Fitting a minibinder to an acidic and aromatic surface of a DUF3168 protein

A surface that mixes carboxylates with greasy side chains poses a chemical problem: a binder must cover the nonpolar groups without stranding the charged ones away from water. Our target, a DUF3168 domain-containing protein from Alphaproteobacteria, presents such a surface across helix, strand and loop. All structures and outcomes here are computed predictions, not laboratory measurements.

The target sequence is MEADIYAALEPLGHPTLWGGFDDFGPGEAFPRITIQRISNATGYSLKSRADVETARIQVNVYSDDADQVFALARQVSQTLTDYRGGSVIRCKEISRRDGTTPSGGDVIRLQMLDIQVRYRA

The starting binder, 67 residues long, is SEFEREARRVLRGFPPRTQEQVVEWALVFAEASPRTRRAMNRHARYMRPERRRGWEEVVAEWERRHA

Co-folded model of the target and the binder:
């Protein structure tokens, strides 16, 4: 599932890492994307536990320009909402939040998208 | 997995946080298609230098095993 989400987002043409903001070099270009797993749904129903699972991932979009953050977050959501590929059956945006993160004395803007992913395990 | 064990072995001299981050990336890489692996390697250039060094070691090990 993780590699399939990466494959959906890397064609957007921006630096994309599985991990966190701290994984990027400090001088690298914006905007940037990170992907990380928040949780894996461990609850199961008898009907779905064998081959279909649900996970939550967080996709973060970062820039020093707020308009870039908003535009790219929209693009990410549009890309994932219709996405089906590899083991991924479908994705759905659950929530979106604004934020900032320090970077060596600078303030970097971000949006954090919570994405529910249904996939064949 | 065997690759996870080898990635951790290769990274043993790196800081613990670098080890955990690079191992996560390596697990995604191992499951990826060849096209996606090439993309991940291109994007690795954007990593912090210490993480990129760890990544390069892990990719070299993967390539030795899948030559």

The binder's second helix lies against target Trp18 and its neighbours, while its third runs past target Tyr6, Glu10 and Pro15. The following loop and fourth helix reach the target's acidic loop at Asp22 and Asp23. Each round makes one mutation in the running best.

Round 1 is Arg51Met, in the fourth helix. This variant should bind the target more tightly than the running best, by prediction. Arginine forms a salt bridge with target Asp23; methionine keeps the contact without the charge, and binder Gln21 gains a hydrogen bond to that aspartate. An exposed salt bridge often barely repays the cost of shedding water, which may make this one expendable. Met51 is carried forward.

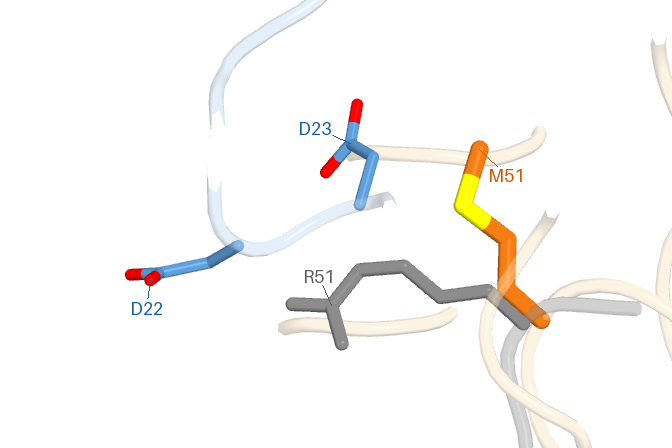
Arg51Met beside target Asp22 and Asp23, with the old side chain gray, the new one orange and target residues blue. Here and below, any dashes link polar atoms that lie close in one sampled model; a bond that most other predictions lack is treated as absent in the text.

Round 2 is Gln21Met, in the second helix. Predicted engagement with the target fades. Methionine still touches target Asp23 but cannot supply glutamine's hydrogen bond, so the carboxylate probably misses its polar partner. Gln21 stays.

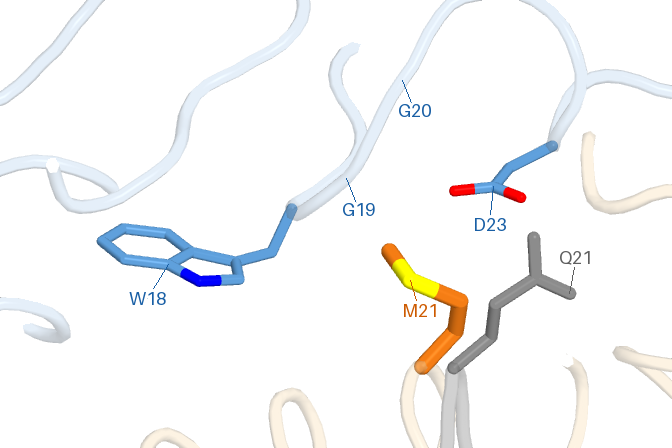
Gln21Met with target Trp18, Gly19, Gly20 and Asp23.

Round 3 puts Glu31Pro into the second helix, and predicted affinity falls sharply. Glutamate sits near the like charge of target Glu2, whereas proline makes no lasting contact. Removing repulsion sounds helpful, but proline lacks the backbone NH that a helix needs and plausibly distorts this one.

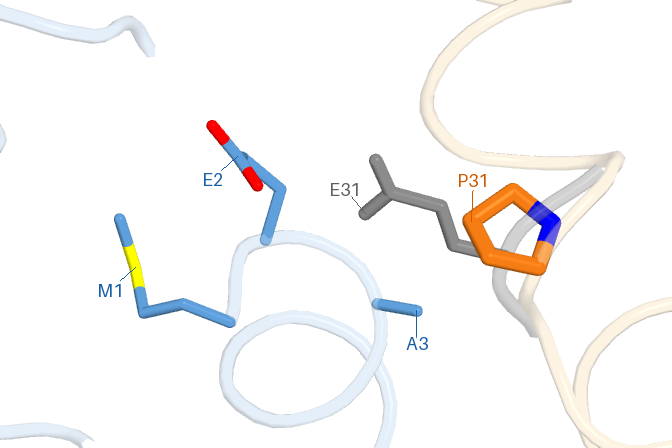
Gly­cine-free close-up of Glu31Pro with target Met1, Glu2 and Ala3.

Round 4 is His43Asn, in the third helix. The variant is expected to bind more tightly than the running best. Histidine rests against target Tyr6, Pro15 and Thr16 and hydrogen-bonds to the Thr16 backbone. Asparagine gives up Pro15, keeps the Thr16 interactions and now hydrogen-bonds to Tyr6. A compact amide, able to donate and accept, seems better matched to these polar groups. Asn43 is carried forward.

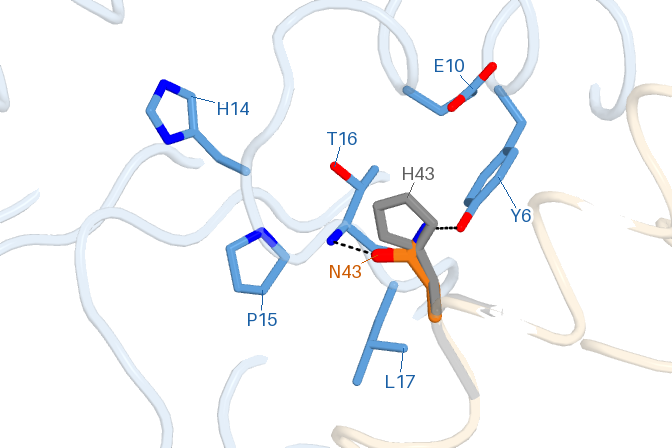
His43Asn among target Tyr6, Pro15, Thr16 and Leu17.

Round 5 is Tyr46His, also in the third helix. Modelled engagement remains about steady. Both rings lie against target Pro15, Phe24 and Glu28, and both residues make a main-chain hydrogen bond with target Gly25. Histidine adds a hydrogen bond to Glu28 for no evident benefit, so the shared contacts probably matter more. Tyr46 stays.

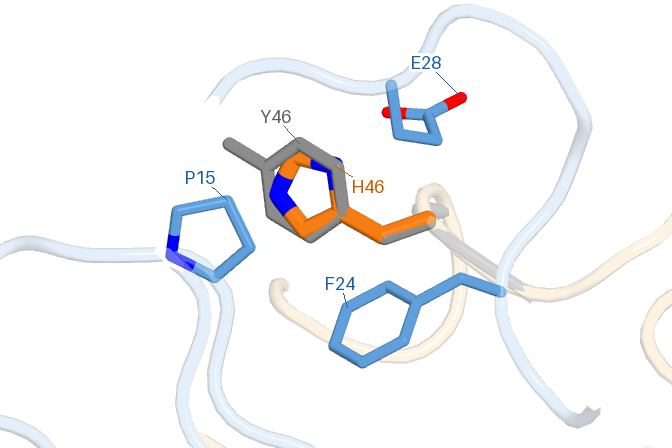
Tyr46His with target Pro15, Phe24 and Glu28.

Round 6 puts Trp25Phe into the second helix, and predicted affinity rises. Tryptophan touches target Tyr6, Leu17 and Trp18 and hydrogen-bonds to the Trp18 backbone. Phenylalanine keeps only the nonpolar contacts with Leu17 and Trp18, and binder Glu24 also loses its hydrogen bond to Trp18. These losses do not explain the improvement, though the smaller ring may settle more comfortably. Phe25 is carried forward.

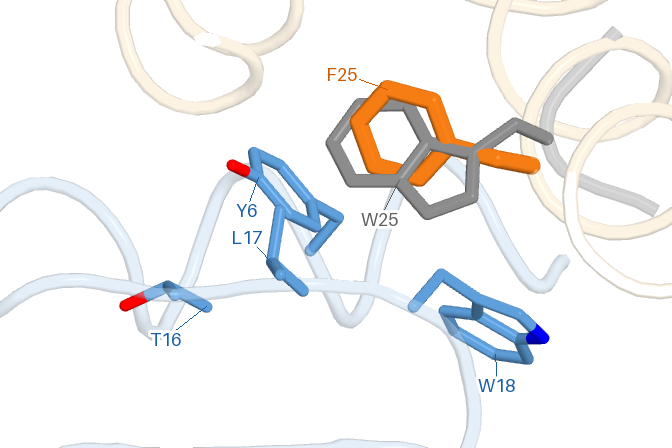
Trp25Phe with target Tyr6, Thr16, Leu17 and Trp18.

Round 7 is Arg17Asp, in the second helix. The model says it should bind about as well as the running best. The salt bridge to target Asp22 disappears, aspartate finds no stable partner, and binder Glu31 ends up near target Glu2. Tolerance of a charge reversal suggests that this bridge contributes little. Arg17 is retained.

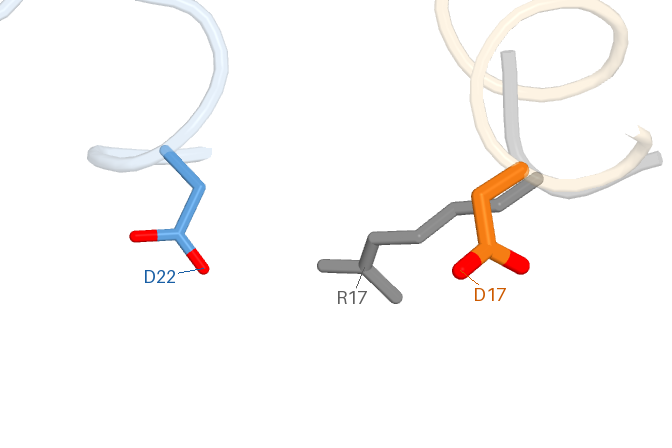
Arg17Asp near target Asp22.

Round 8 is Gln21Asn. Computed engagement weakens. In the running best, glutamine hydrogen-bonds to target Asp22 and Asp23; asparagine, one methylene shorter, only grazes Asp23. Taken with the methionine variant, this suggests that the position needs both a polar tip and enough reach to deliver it.

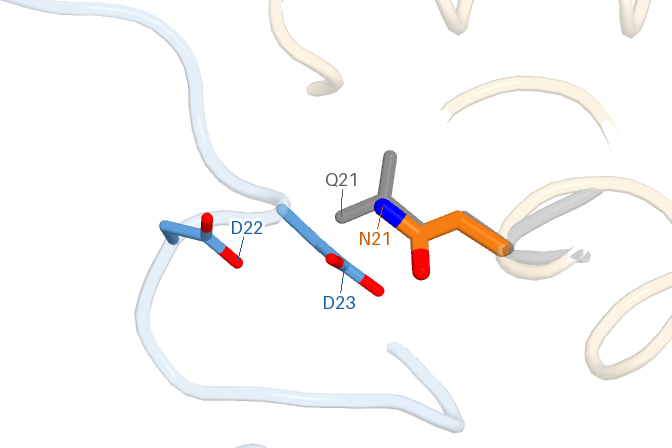
Gln21Asn with target Asp22 and Asp23.

Round 9 puts Met47Tyr into the loop after the third helix, and predicted affinity drops steeply. Tyrosine keeps methionine's contact with target Leu17, reaches Asp23 and hydrogen-bonds to the Trp18 backbone, while binder Glu24 regains its bond to Trp18. However, binder Phe25 loses target Leu17, and binder Arg17 loses its salt bridge. The rigid ring appears to buy its contacts by displacing its neighbours.

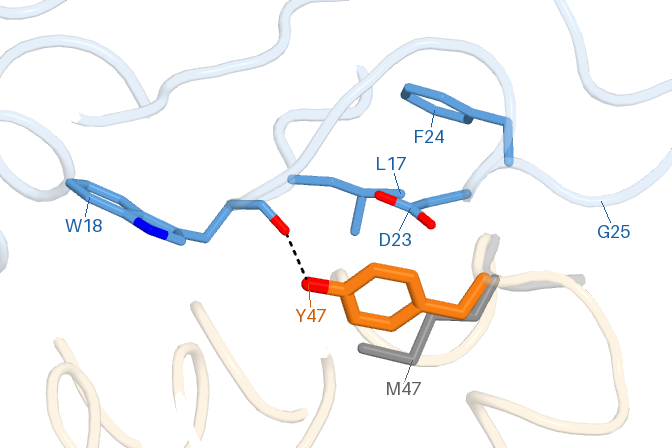
Met47Tyr with target Leu17, Trp18, Asp23, Phe24 and Gly25.

Round 10 is Arg48Asn, in the same loop. The variant is predicted to bind about as well as the running best. Arginine's link to target Asp23 is a hydrogen bond between backbones. Asparagine preserves it, nestles against Asp23 and adds bonds to the main chain of target Asp22 and Asp23, while binder Glu31 again approaches target Glu2. The backbone probably does the useful work here. Arg48 stays.

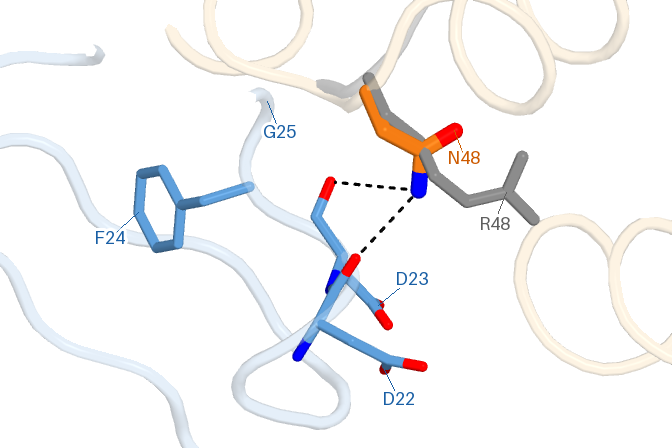
Arg48Asn with target Asp22, Asp23, Phe24 and Gly25.

Round 11 is Met47Trp. Engagement fades markedly in the prediction. Tryptophan touches target Leu17 as methionine does, but the surroundings shift. Binder Arg17 switches from target Asp22 to Asp23, binder Thr36 and Asn43 pick up contacts with the target's helix, binder Glu24 leaves target Trp18, and binder Phe25 leaves target Leu17. Both aromatic replacements cost that last contact, implying room only for a slim, flexible chain.

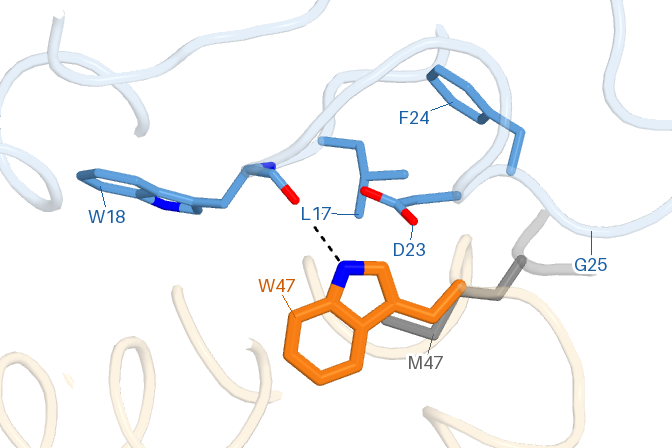
Met47Trp with target Leu17, Trp18, Asp23, Phe24 and Gly25.

Round 12 puts Phe25Leu into the binder, and computed affinity falls a long way. Leucine retains target Trp18 but loses Leu17. Binder Thr36 also parts from target Ala7, and binder Asn43 no longer rests against target Thr16. Smaller is therefore not simply better: phenylalanine seems to span this patch where leucine falls short and tryptophan fits less well.

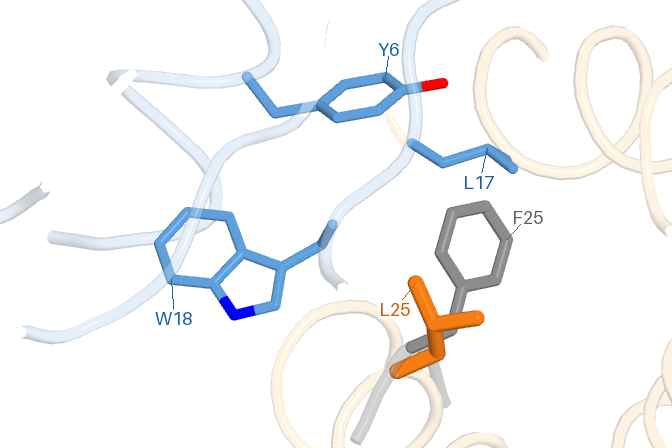
Phe25Leu with target Tyr6, Leu17 and Trp18.

Round 13 is Ala39Leu, in the third helix. This variant is expected to bind far less tightly than the running best. Either side chain touches target Glu10, but with leucine that glutamate loses its salt bridge to binder Arg42 and hydrogen-bonds to binder Asn43. Binder Thr36 also loses target Ala7. The extra bulk probably disturbs a close approach between helices.

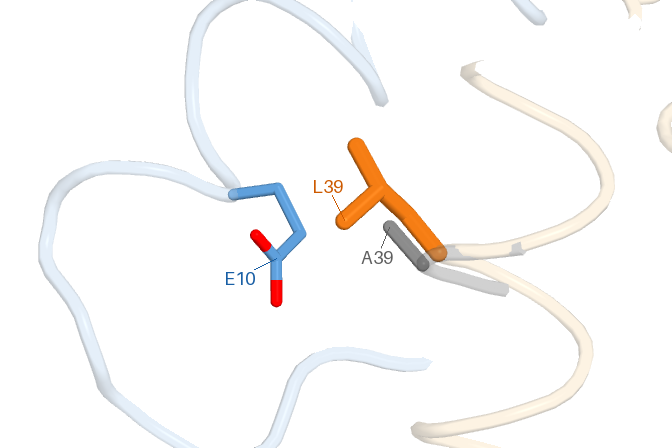
Ala39Leu against target Glu10.

Round 14 is Thr36Met, one turn earlier in that helix. Modelled engagement declines greatly. Threonine touches just target Ala7, while methionine spreads across Tyr6, Ala7 and Glu10, and binder Glu31 comes near target Glu2. Broader contact need not mean better fit; the long side chain may prop the helices apart.

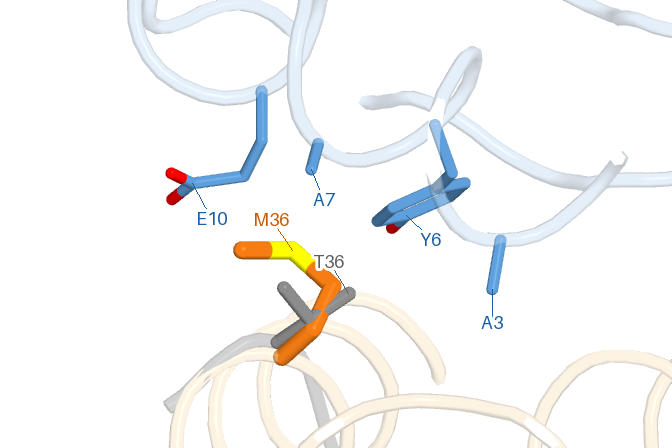
Thr36Met with target Ala3, Tyr6, Ala7 and Glu10.

Round 15 puts Val28Ile into the second helix, and predicted affinity falls heavily. Both residues meet target Glu2, Ala3 and Trp18, and binder Phe25 even gains contact with target Tyr6. The contacts offer no clear explanation, although a snug site might not accommodate one more carbon.

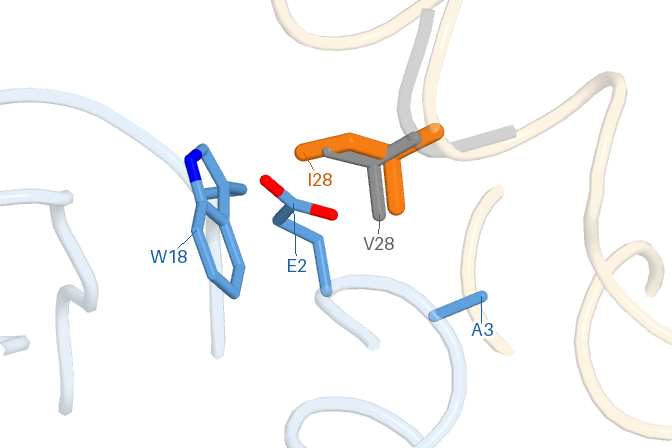
Val28Ile with target Glu2, Ala3 and Trp18.

Round 16 is Tyr46Phe. By prediction, it should bind about as well as the running best. Phenylalanine keeps the contacts with target Pro15, Phe24 and Glu28 and the backbone bond to Gly25. The hydroxyl thus looks dispensable, consistent with histidine also serving here. Tyr46 stays.

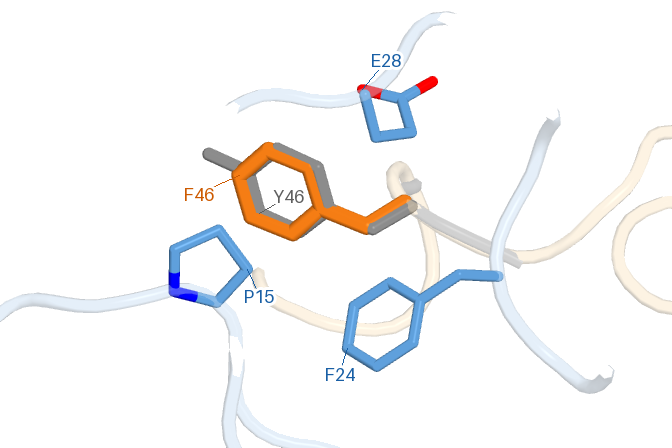
Tyr46Phe with target Pro15, Phe24 and Glu28.

The best design overall is Arg51Met + His43Asn + Trp25Phe. It has a confidently modelled interface and is predicted to bind far better than the start.

Its sequence is SEFEREARRVLRGFPPRTQEQVVEFALVFAEASPRTRRAMNRNARYMRPEMRRGWEEVVAEWERRHA

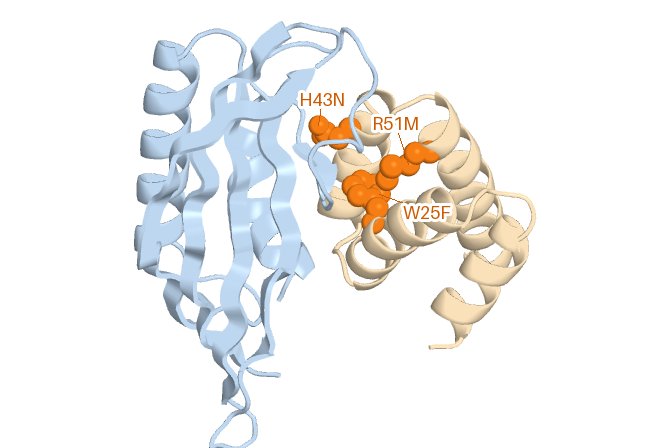
The final complex, with the target pale blue, the binder pale orange and side chains that differ from the start shown as orange spheres.

For this target, the predictions favor a closely fitted nonpolar centre. Binder Phe25 covers target Leu17 and Trp18, flanked by a flexible Met47 against Leu17 and a compact Val28 against Trp18. Binder Met40 covers target Tyr6, though it goes untested. Facing the target's helix, binder positions 36 and 39 favor small side chains, while position 46 accepts any of the rings tried.

The favored polar groups are neutral amides of suitable length: binder Gln21 for target Asp22 and Asp23, and binder Asn43 for target Tyr6 and the Thr16 backbone. Positive charge beside the acidic loop appears optional at binder positions 17 and 48, and methionine is preferred to arginine at 51. The predictions argue against proline at 31, aromatic rings at 47, added bulk at 28, 36 or 39, and any new contact that comes at the expense of the central fit.